Shaping a minibinder for a DUF59 domain

The surface our binder covers is a largely hydrophobic patch of short helices and loops, with charged side chains around its rim. It belongs to a DUF59 domain-containing protein from an unclassified Mesorhizobium. Every structure and every verdict on binding that follows comes from computation, with nothing measured at the bench.

Here is the target: MQESELRDLIARTLEGILDPCSMAAGAPAGLVSMGLVGPVDVTPALGSNKADVRVTLFVTEPGCMVSALFQITAKEKLEKIEEIASADVRVDHGHLWDPSQMTKEYRERLGKYRSCQTRHMQKANA

And here is the starting design, a 64-residue minibinder: GMSFEELRRELRSRRFLERGYRRHARAARRWGIGLPKEVFIEALRELTEEFLRIMRRRLEAAAN

The two are predicted to dock like this:
């Protein structure tokens, strides 16, 4: 498998890990759409045709248990990929996340959903 | 440390889930995003259950 194909598979795999804030907002998004995936390093594993992968993750709120959920789940899912010998997943709590780091496609989808939202905490029904 | 069963009870508790909600809702307000409380808590509960399933599998594998 070409490195670019493996990087696409890694991204799709990480996108399958849904962010609870996005689910609560009614527009589910994975780690890639939320801008929570930082550097991805792919290096050939010694004595193998597989790769060692290092992934840095970000969080929207440092110190929350969600970082451990993402870290463990990402490692588990990535290590099921045949072409990956090992996955080292770390969380960078020093990265300051803001909504502009979401992908353009997700920001557009979130904007459409929020414009149609009529019964949420803005007291439409209270 | 905390045993797996103690961790499981803590992460499933309403108190823990509400603390998570309050932190995320406070952050979301800074960015003009509303988070419905019960919807967030259910989403967090689902992800917490997935995390606990993975941790249990890893502990069982290590015991063999």

The binder's second helix lays Phe16 on the target's Met65, His24 on its Cys21, Cys64 and Val66, and Trp31 on its Pro99, while Arg23 and Arg30 meet the target's Glu61. A loop follows, with the binder's Leu35 resting on the target's Cys21. The third helix then runs past the target's Pro20, Met23, Ala24, Leu69 and Ile72, and brings Arg57 and Arg58 to the target's Glu76. This design is the current lead as we begin, and each candidate is built on the current lead and compared with it.

We start with L35F, which is expected to bind about as well as the lead. In the binder's loop, leucine packs on the target's Cys21, and the larger phenylalanine reaches Ala24 as well. Elsewhere, the binder's Arg26 picks up a salt bridge to the target's Glu61. There seems to be room for a ring, but no reward, so leucine stays.

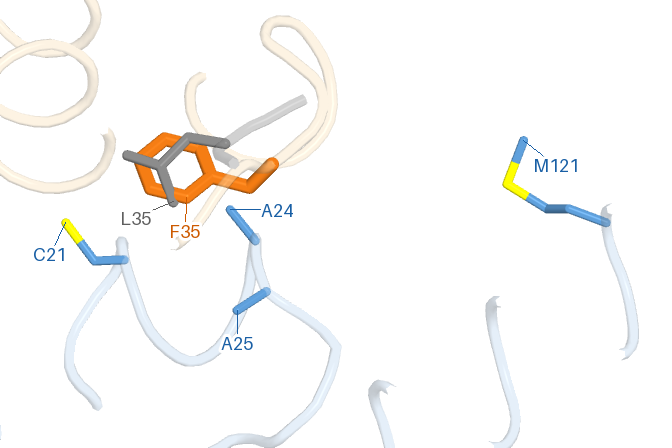
L35F beside the target's Cys21, Ala24 and Ala25, with the old side chain in gray, the new one in orange and target residues in blue. The close-ups each come from a single predicted structure, whose polar contacts are dashed; some don't hold up in repeat predictions, and the text doesn't count them.

With L7F, predicted binding is essentially unchanged. This position is in the binder's first helix, where neither side chain makes lasting contact with the target. The binder's Arg30 loses its salt bridge to the target's Glu61 at no apparent cost. We keep Leu7.

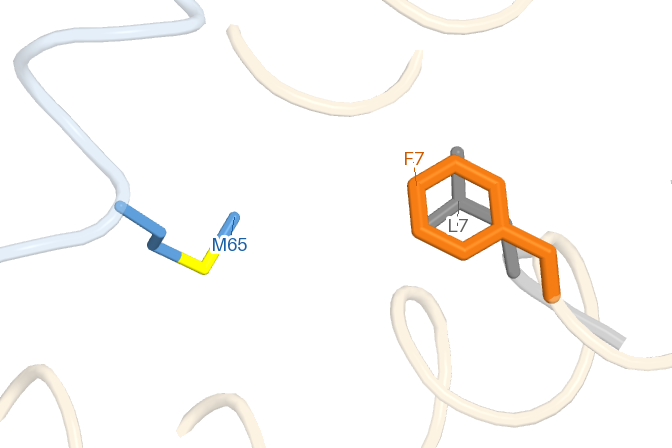
L7F, shown with the target's Met65.

L47M is expected to be neither a stronger nor a weaker binder. Leu47, on the binder's third helix, lies against the target's Pro20 and Leu69. Methionine keeps both and extends to Phe70, as a flexible hydrophobic chain can, but the extra reach earns it no place in the lead.

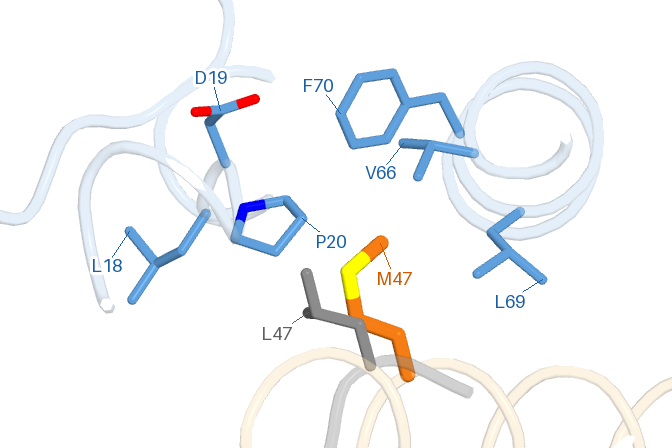
L47M among the target's Pro20, Leu69 and Phe70.

One turn back along that helix, A43S also leaves expected binding where it is. Serine sits on the target's Pro20 and Met23 just as alanine does. It is probably small enough to fit the same space, and its hydroxyl gains no hydrogen bond to the target. Alanine remains.

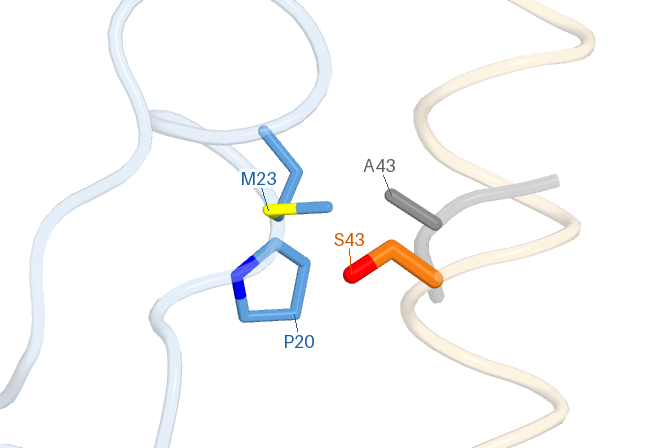
A43S against the target's Pro20 and Met23.

The candidate carrying R57Q comes out level with the lead in predicted binding. Near the end of the binder's third helix, arginine forms a salt bridge with the target's Glu76 but also sits near its positive Lys80. Neutral glutamine only grazes them. Losing an attraction and a repulsion together may cancel out, and we stay with arginine.

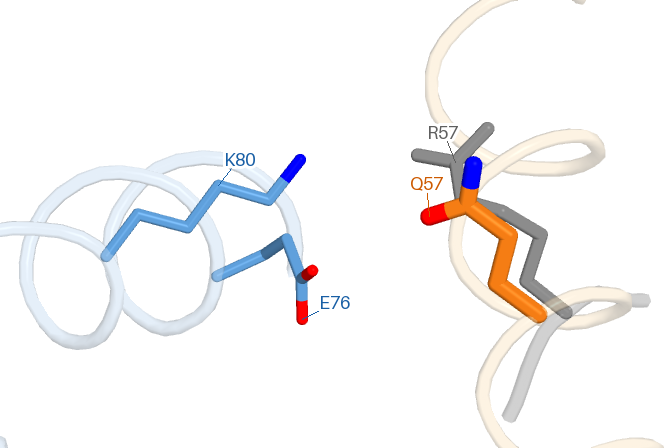
R57Q near the target's Glu76 and Lys80.

For I33L, the prediction is again a binder of similar strength. Isoleucine in the binder's loop hardly reaches the target's Arg114, whereas leucine, branching farther from the backbone, rests against it. That added contact makes no evident difference, and the mutation is left behind.

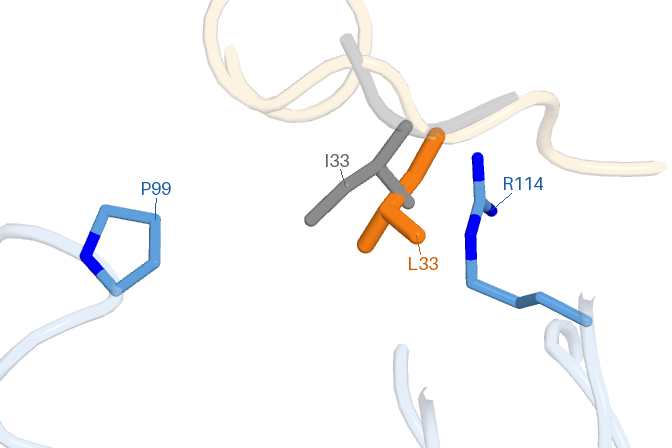
I33L with the target's Pro99 and Arg114.

L35V is expected to be a weaker binder. With leucine, the binder's loop packs on the target's Cys21; with valine, the complex can no longer be placed reliably, so we have no new contacts to read. Since phenylalanine is tolerated, valine may be too short, or its branching next to the backbone may suit the loop poorly. Leucine stays.

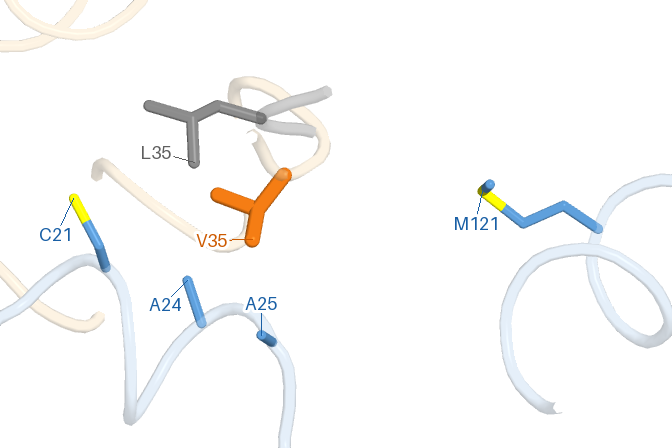
L35V with the target's Cys21, Ala24 and Ala25.

Next is W31N, and it is expected to bind more weakly than the lead. Trp31 closes the binder's second helix and lies on the target's Pro99, a common pairing of an aromatic face with a proline ring. The asparagine version yields no trustworthy arrangement of the two proteins. A small polar amide plausibly cannot replace that broad surface, so we keep tryptophan.

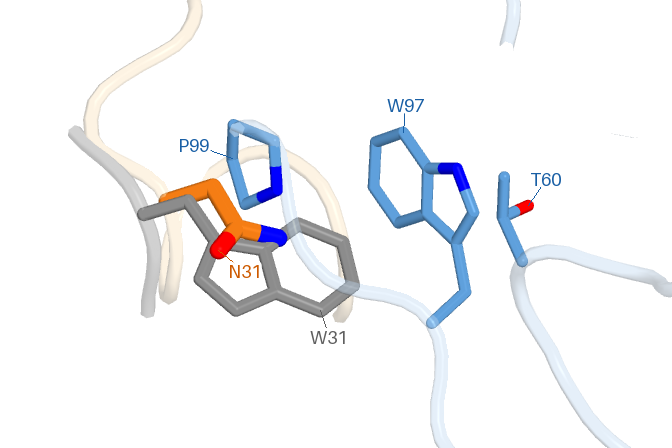
W31N with the target's Thr60, Trp97 and Pro99.

L47K gives a candidate expected to match the lead. Lysine keeps leucine's contacts with the target's Pro20 and Leu69 and adds Leu18. A charge on a hydrophobic patch can be costly, but lysine's hydrocarbon stem probably does the packing, much as leucine and methionine do. The lead is unchanged.

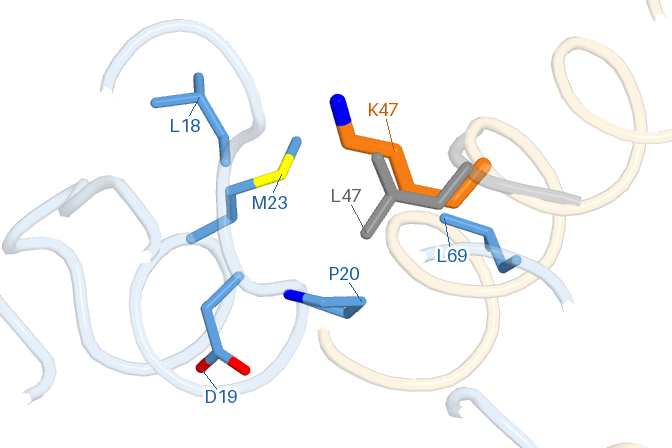
L47K among the target's Leu18, Pro20 and Leu69.

Next door, T48I is expected to be a stronger binder. Threonine and isoleucine both merely brush the target's Leu69, and the binder's Ile54 actually loses its packing on the target's Ile72, so the contacts do not explain the gain. Isoleucine is more hydrophobic and more at home in a helix, which might steady the binder itself. This candidate becomes the current lead.

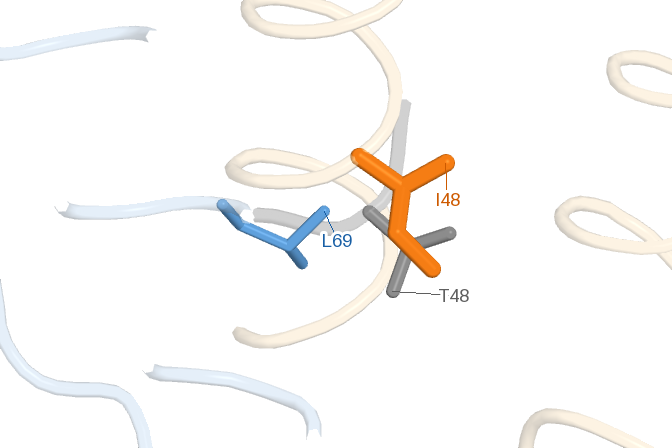
T48I beside the target's Leu69.

On that background, G20V is expected to strengthen binding further. Glycine, in the binder's second helix, has no steady contact with the target. Valine just reaches the target's Val66, and the binder's Ile54 settles back onto the target's Ile72. So light a touch is a thin explanation; replacing a flexible glycine may also firm up the helix. The current lead now carries T48I/G20V.

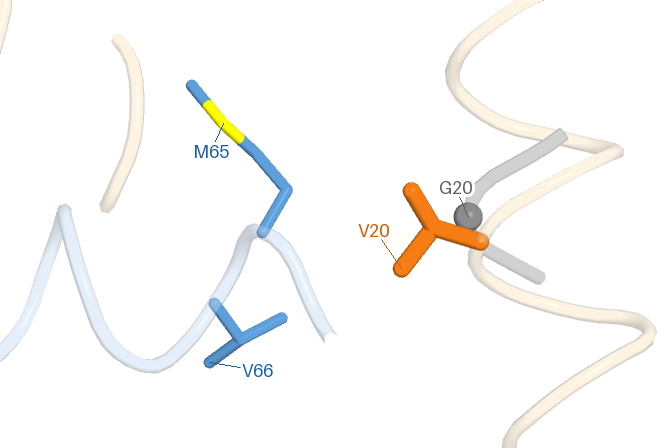
G20V near the target's Met65 and Val66.

Now P36E, which is expected to be a much stronger binder. Proline in the binder's loop packs on the target's Ala24, but it has no backbone NH to donate. With glutamate, the two backbones form a hydrogen bond at Ala24. The binder's Leu35 also gains the target's Ala25, and its Val39 gains Met23, while its Arg58 gives up the salt bridge to the target's Glu76. The likely reading is that removing proline frees the backbone to bond and lets the loop sit closer. We carry T48I/G20V/P36E forward.

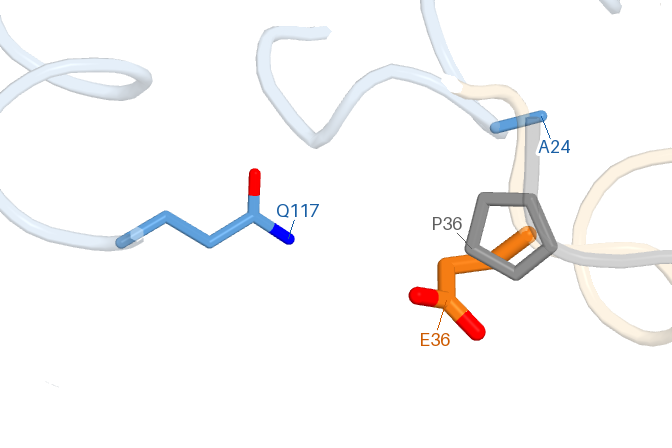
P36E with the target's Ala24 and Gln117.

At the same position, E36L is expected to bind about as strongly as this new lead. Leucine preserves the backbone hydrogen bond to the target's Ala24, and the binder's Arg58 regains the target's Glu76. Since an uncharged side chain does equally well, the earlier gain probably owes little to glutamate's charge. Glu36 stays.

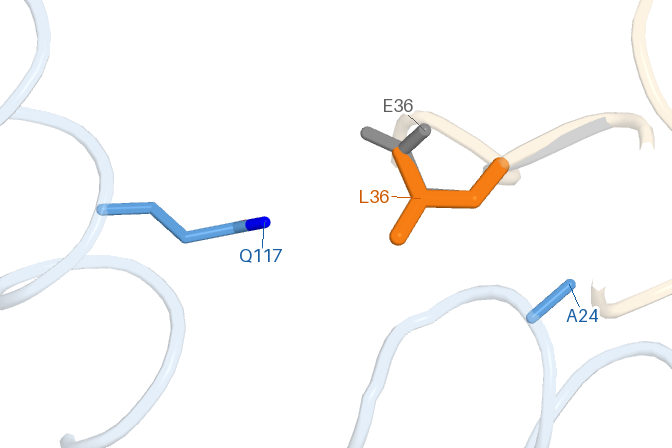
E36L with the target's Ala24 and Gln117.

L35M brings no real change in expected binding. In the current lead, the binder's Leu35 covers the target's Cys21, Ala24 and Ala25. Methionine lets go of Ala25 but holds the others, apparently enough for a long hydrophobic side chain to serve. We retain leucine.

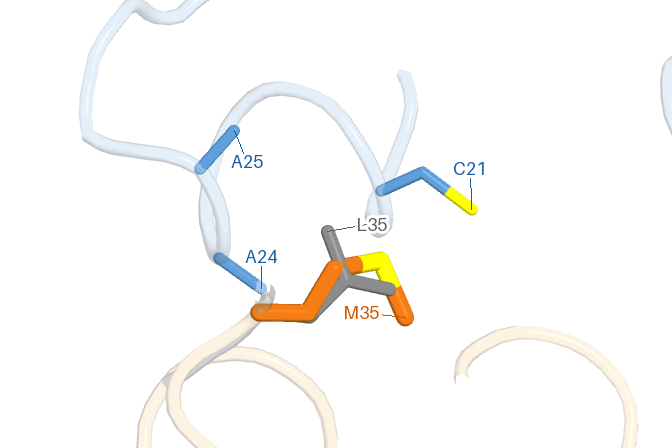
L35M against the target's Cys21, Ala24 and Ala25.

E50R reverses a charge on the binder's third helix, and the candidate is expected to be on a par with the lead. Glutamate only skims the target's Thr73. Arginine packs on it and forms a salt bridge with Glu76, but also approaches the target's positive Lys77. As at binder position 57, attraction and repulsion may offset each other, and we do not take the mutation.

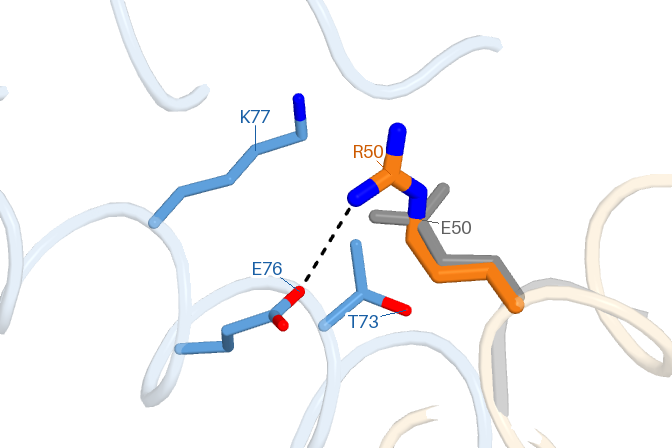
E50R near the target's Thr73, Glu76 and Lys77.

L35R is expected to be a much weaker binder. Where leucine covers the target's Cys21, Ala24 and Ala25, arginine is left grazing Ala24. The binder's Glu36 loses its backbone hydrogen bond, and its Arg23 and His24 stop packing on the target's Glu61 and Cys64, respectively. The return of the salt bridge from the binder's Arg58 to the target's Glu76 does not make up for this. A charged group seems to fit this nonpolar spot badly enough to unseat the loop, so leucine stays.

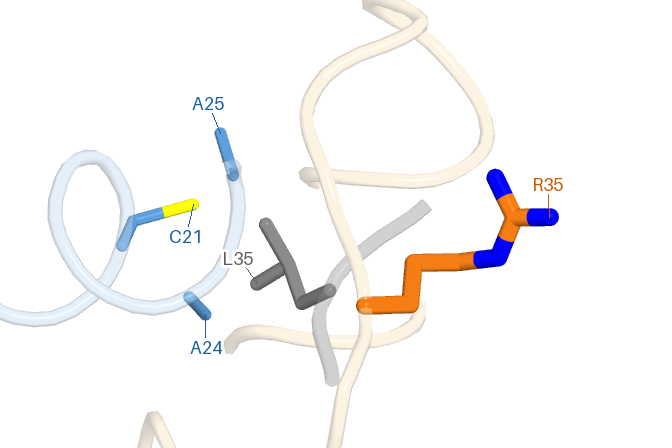
L35R with the target's Cys21, Ala24 and Ala25.

With G34T, expected binding holds steady. Glycine and threonine in the binder's loop both make only glancing contact with the target's Ala24 and Ala25, and the binder's Arg58 again pairs with the target's Glu76. The loop appears not to require glycine here, but threonine offers no advantage and is set aside.

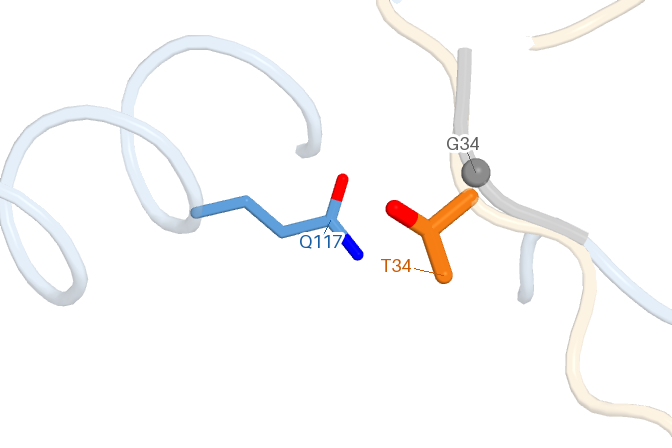
G34T, shown with the target's Gln117.

E36M is expected to be a comparable binder to the lead. Methionine keeps the backbone hydrogen bond to the target's Ala24 and adds packing on that residue, while the binder's Arg58 bridges to the target's Glu76. Glutamate, leucine and methionine thus fare alike, which points to the backbone they share. We keep glutamate.

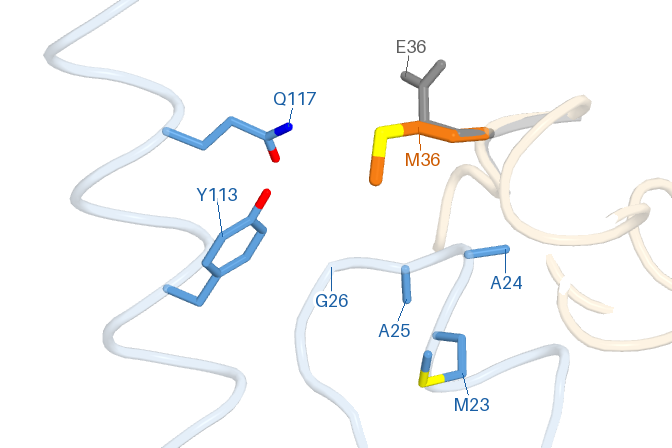
E36M with the target's Met23, Ala24 and Ala25.

The best design overall is therefore T48I/G20V/P36E. It is expected to be a much stronger binder than the starting design, and its interface is predicted with confidence.

Here is its sequence: GMSFEELRRELRSRRFLERVYRRHARAARRWGIGLEKEVFIEALRELIEEFLRIMRRRLEAAAN

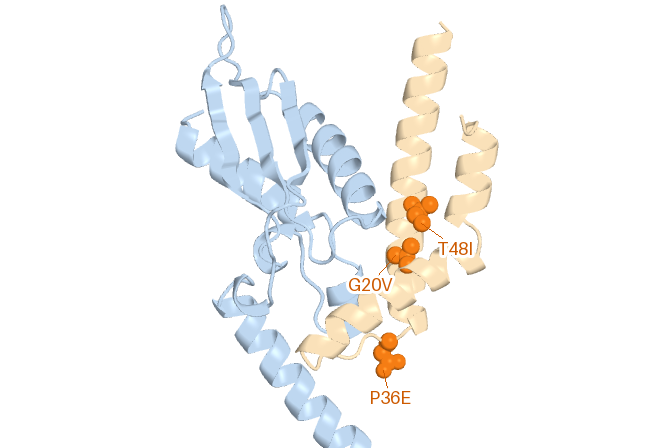
The whole final complex, with the target in pale blue, the binder in pale orange and the side chains that differ from the start as orange spheres.

So what does this target want? The predictions favor, above all, a binder loop seated against the target's Cys21, Ala24 and Ala25. That calls for a sizeable hydrophobic side chain at binder position 35, such as leucine, methionine or phenylalanine, and a residue at 36 whose backbone can hydrogen-bond to the target's Ala24. They also favor tryptophan at binder position 31, over the target's Pro99, and valine at 20 and isoleucine at 48, though those two scarcely touch the target.

Along the binder's third helix, the modelled interface pairs a small residue at 43 with the target's Pro20 and Met23, and a side chain with a good length of hydrocarbon at 47 with its Pro20 and Leu69. The binder's Phe16, Arg23, His24, Val39, Phe40, Phe51 and Ile54 complete the packing, and its Gly32 backbone bonds to the target's Arg114, but no candidate tests these positions.

Salt bridges to the target's Glu61 and Glu76 come and go with little apparent effect on predicted binding, so they look like poor places to seek gains. What the predictions warn against in the binder is valine or arginine at 35, asparagine in place of Trp31, and proline at 36.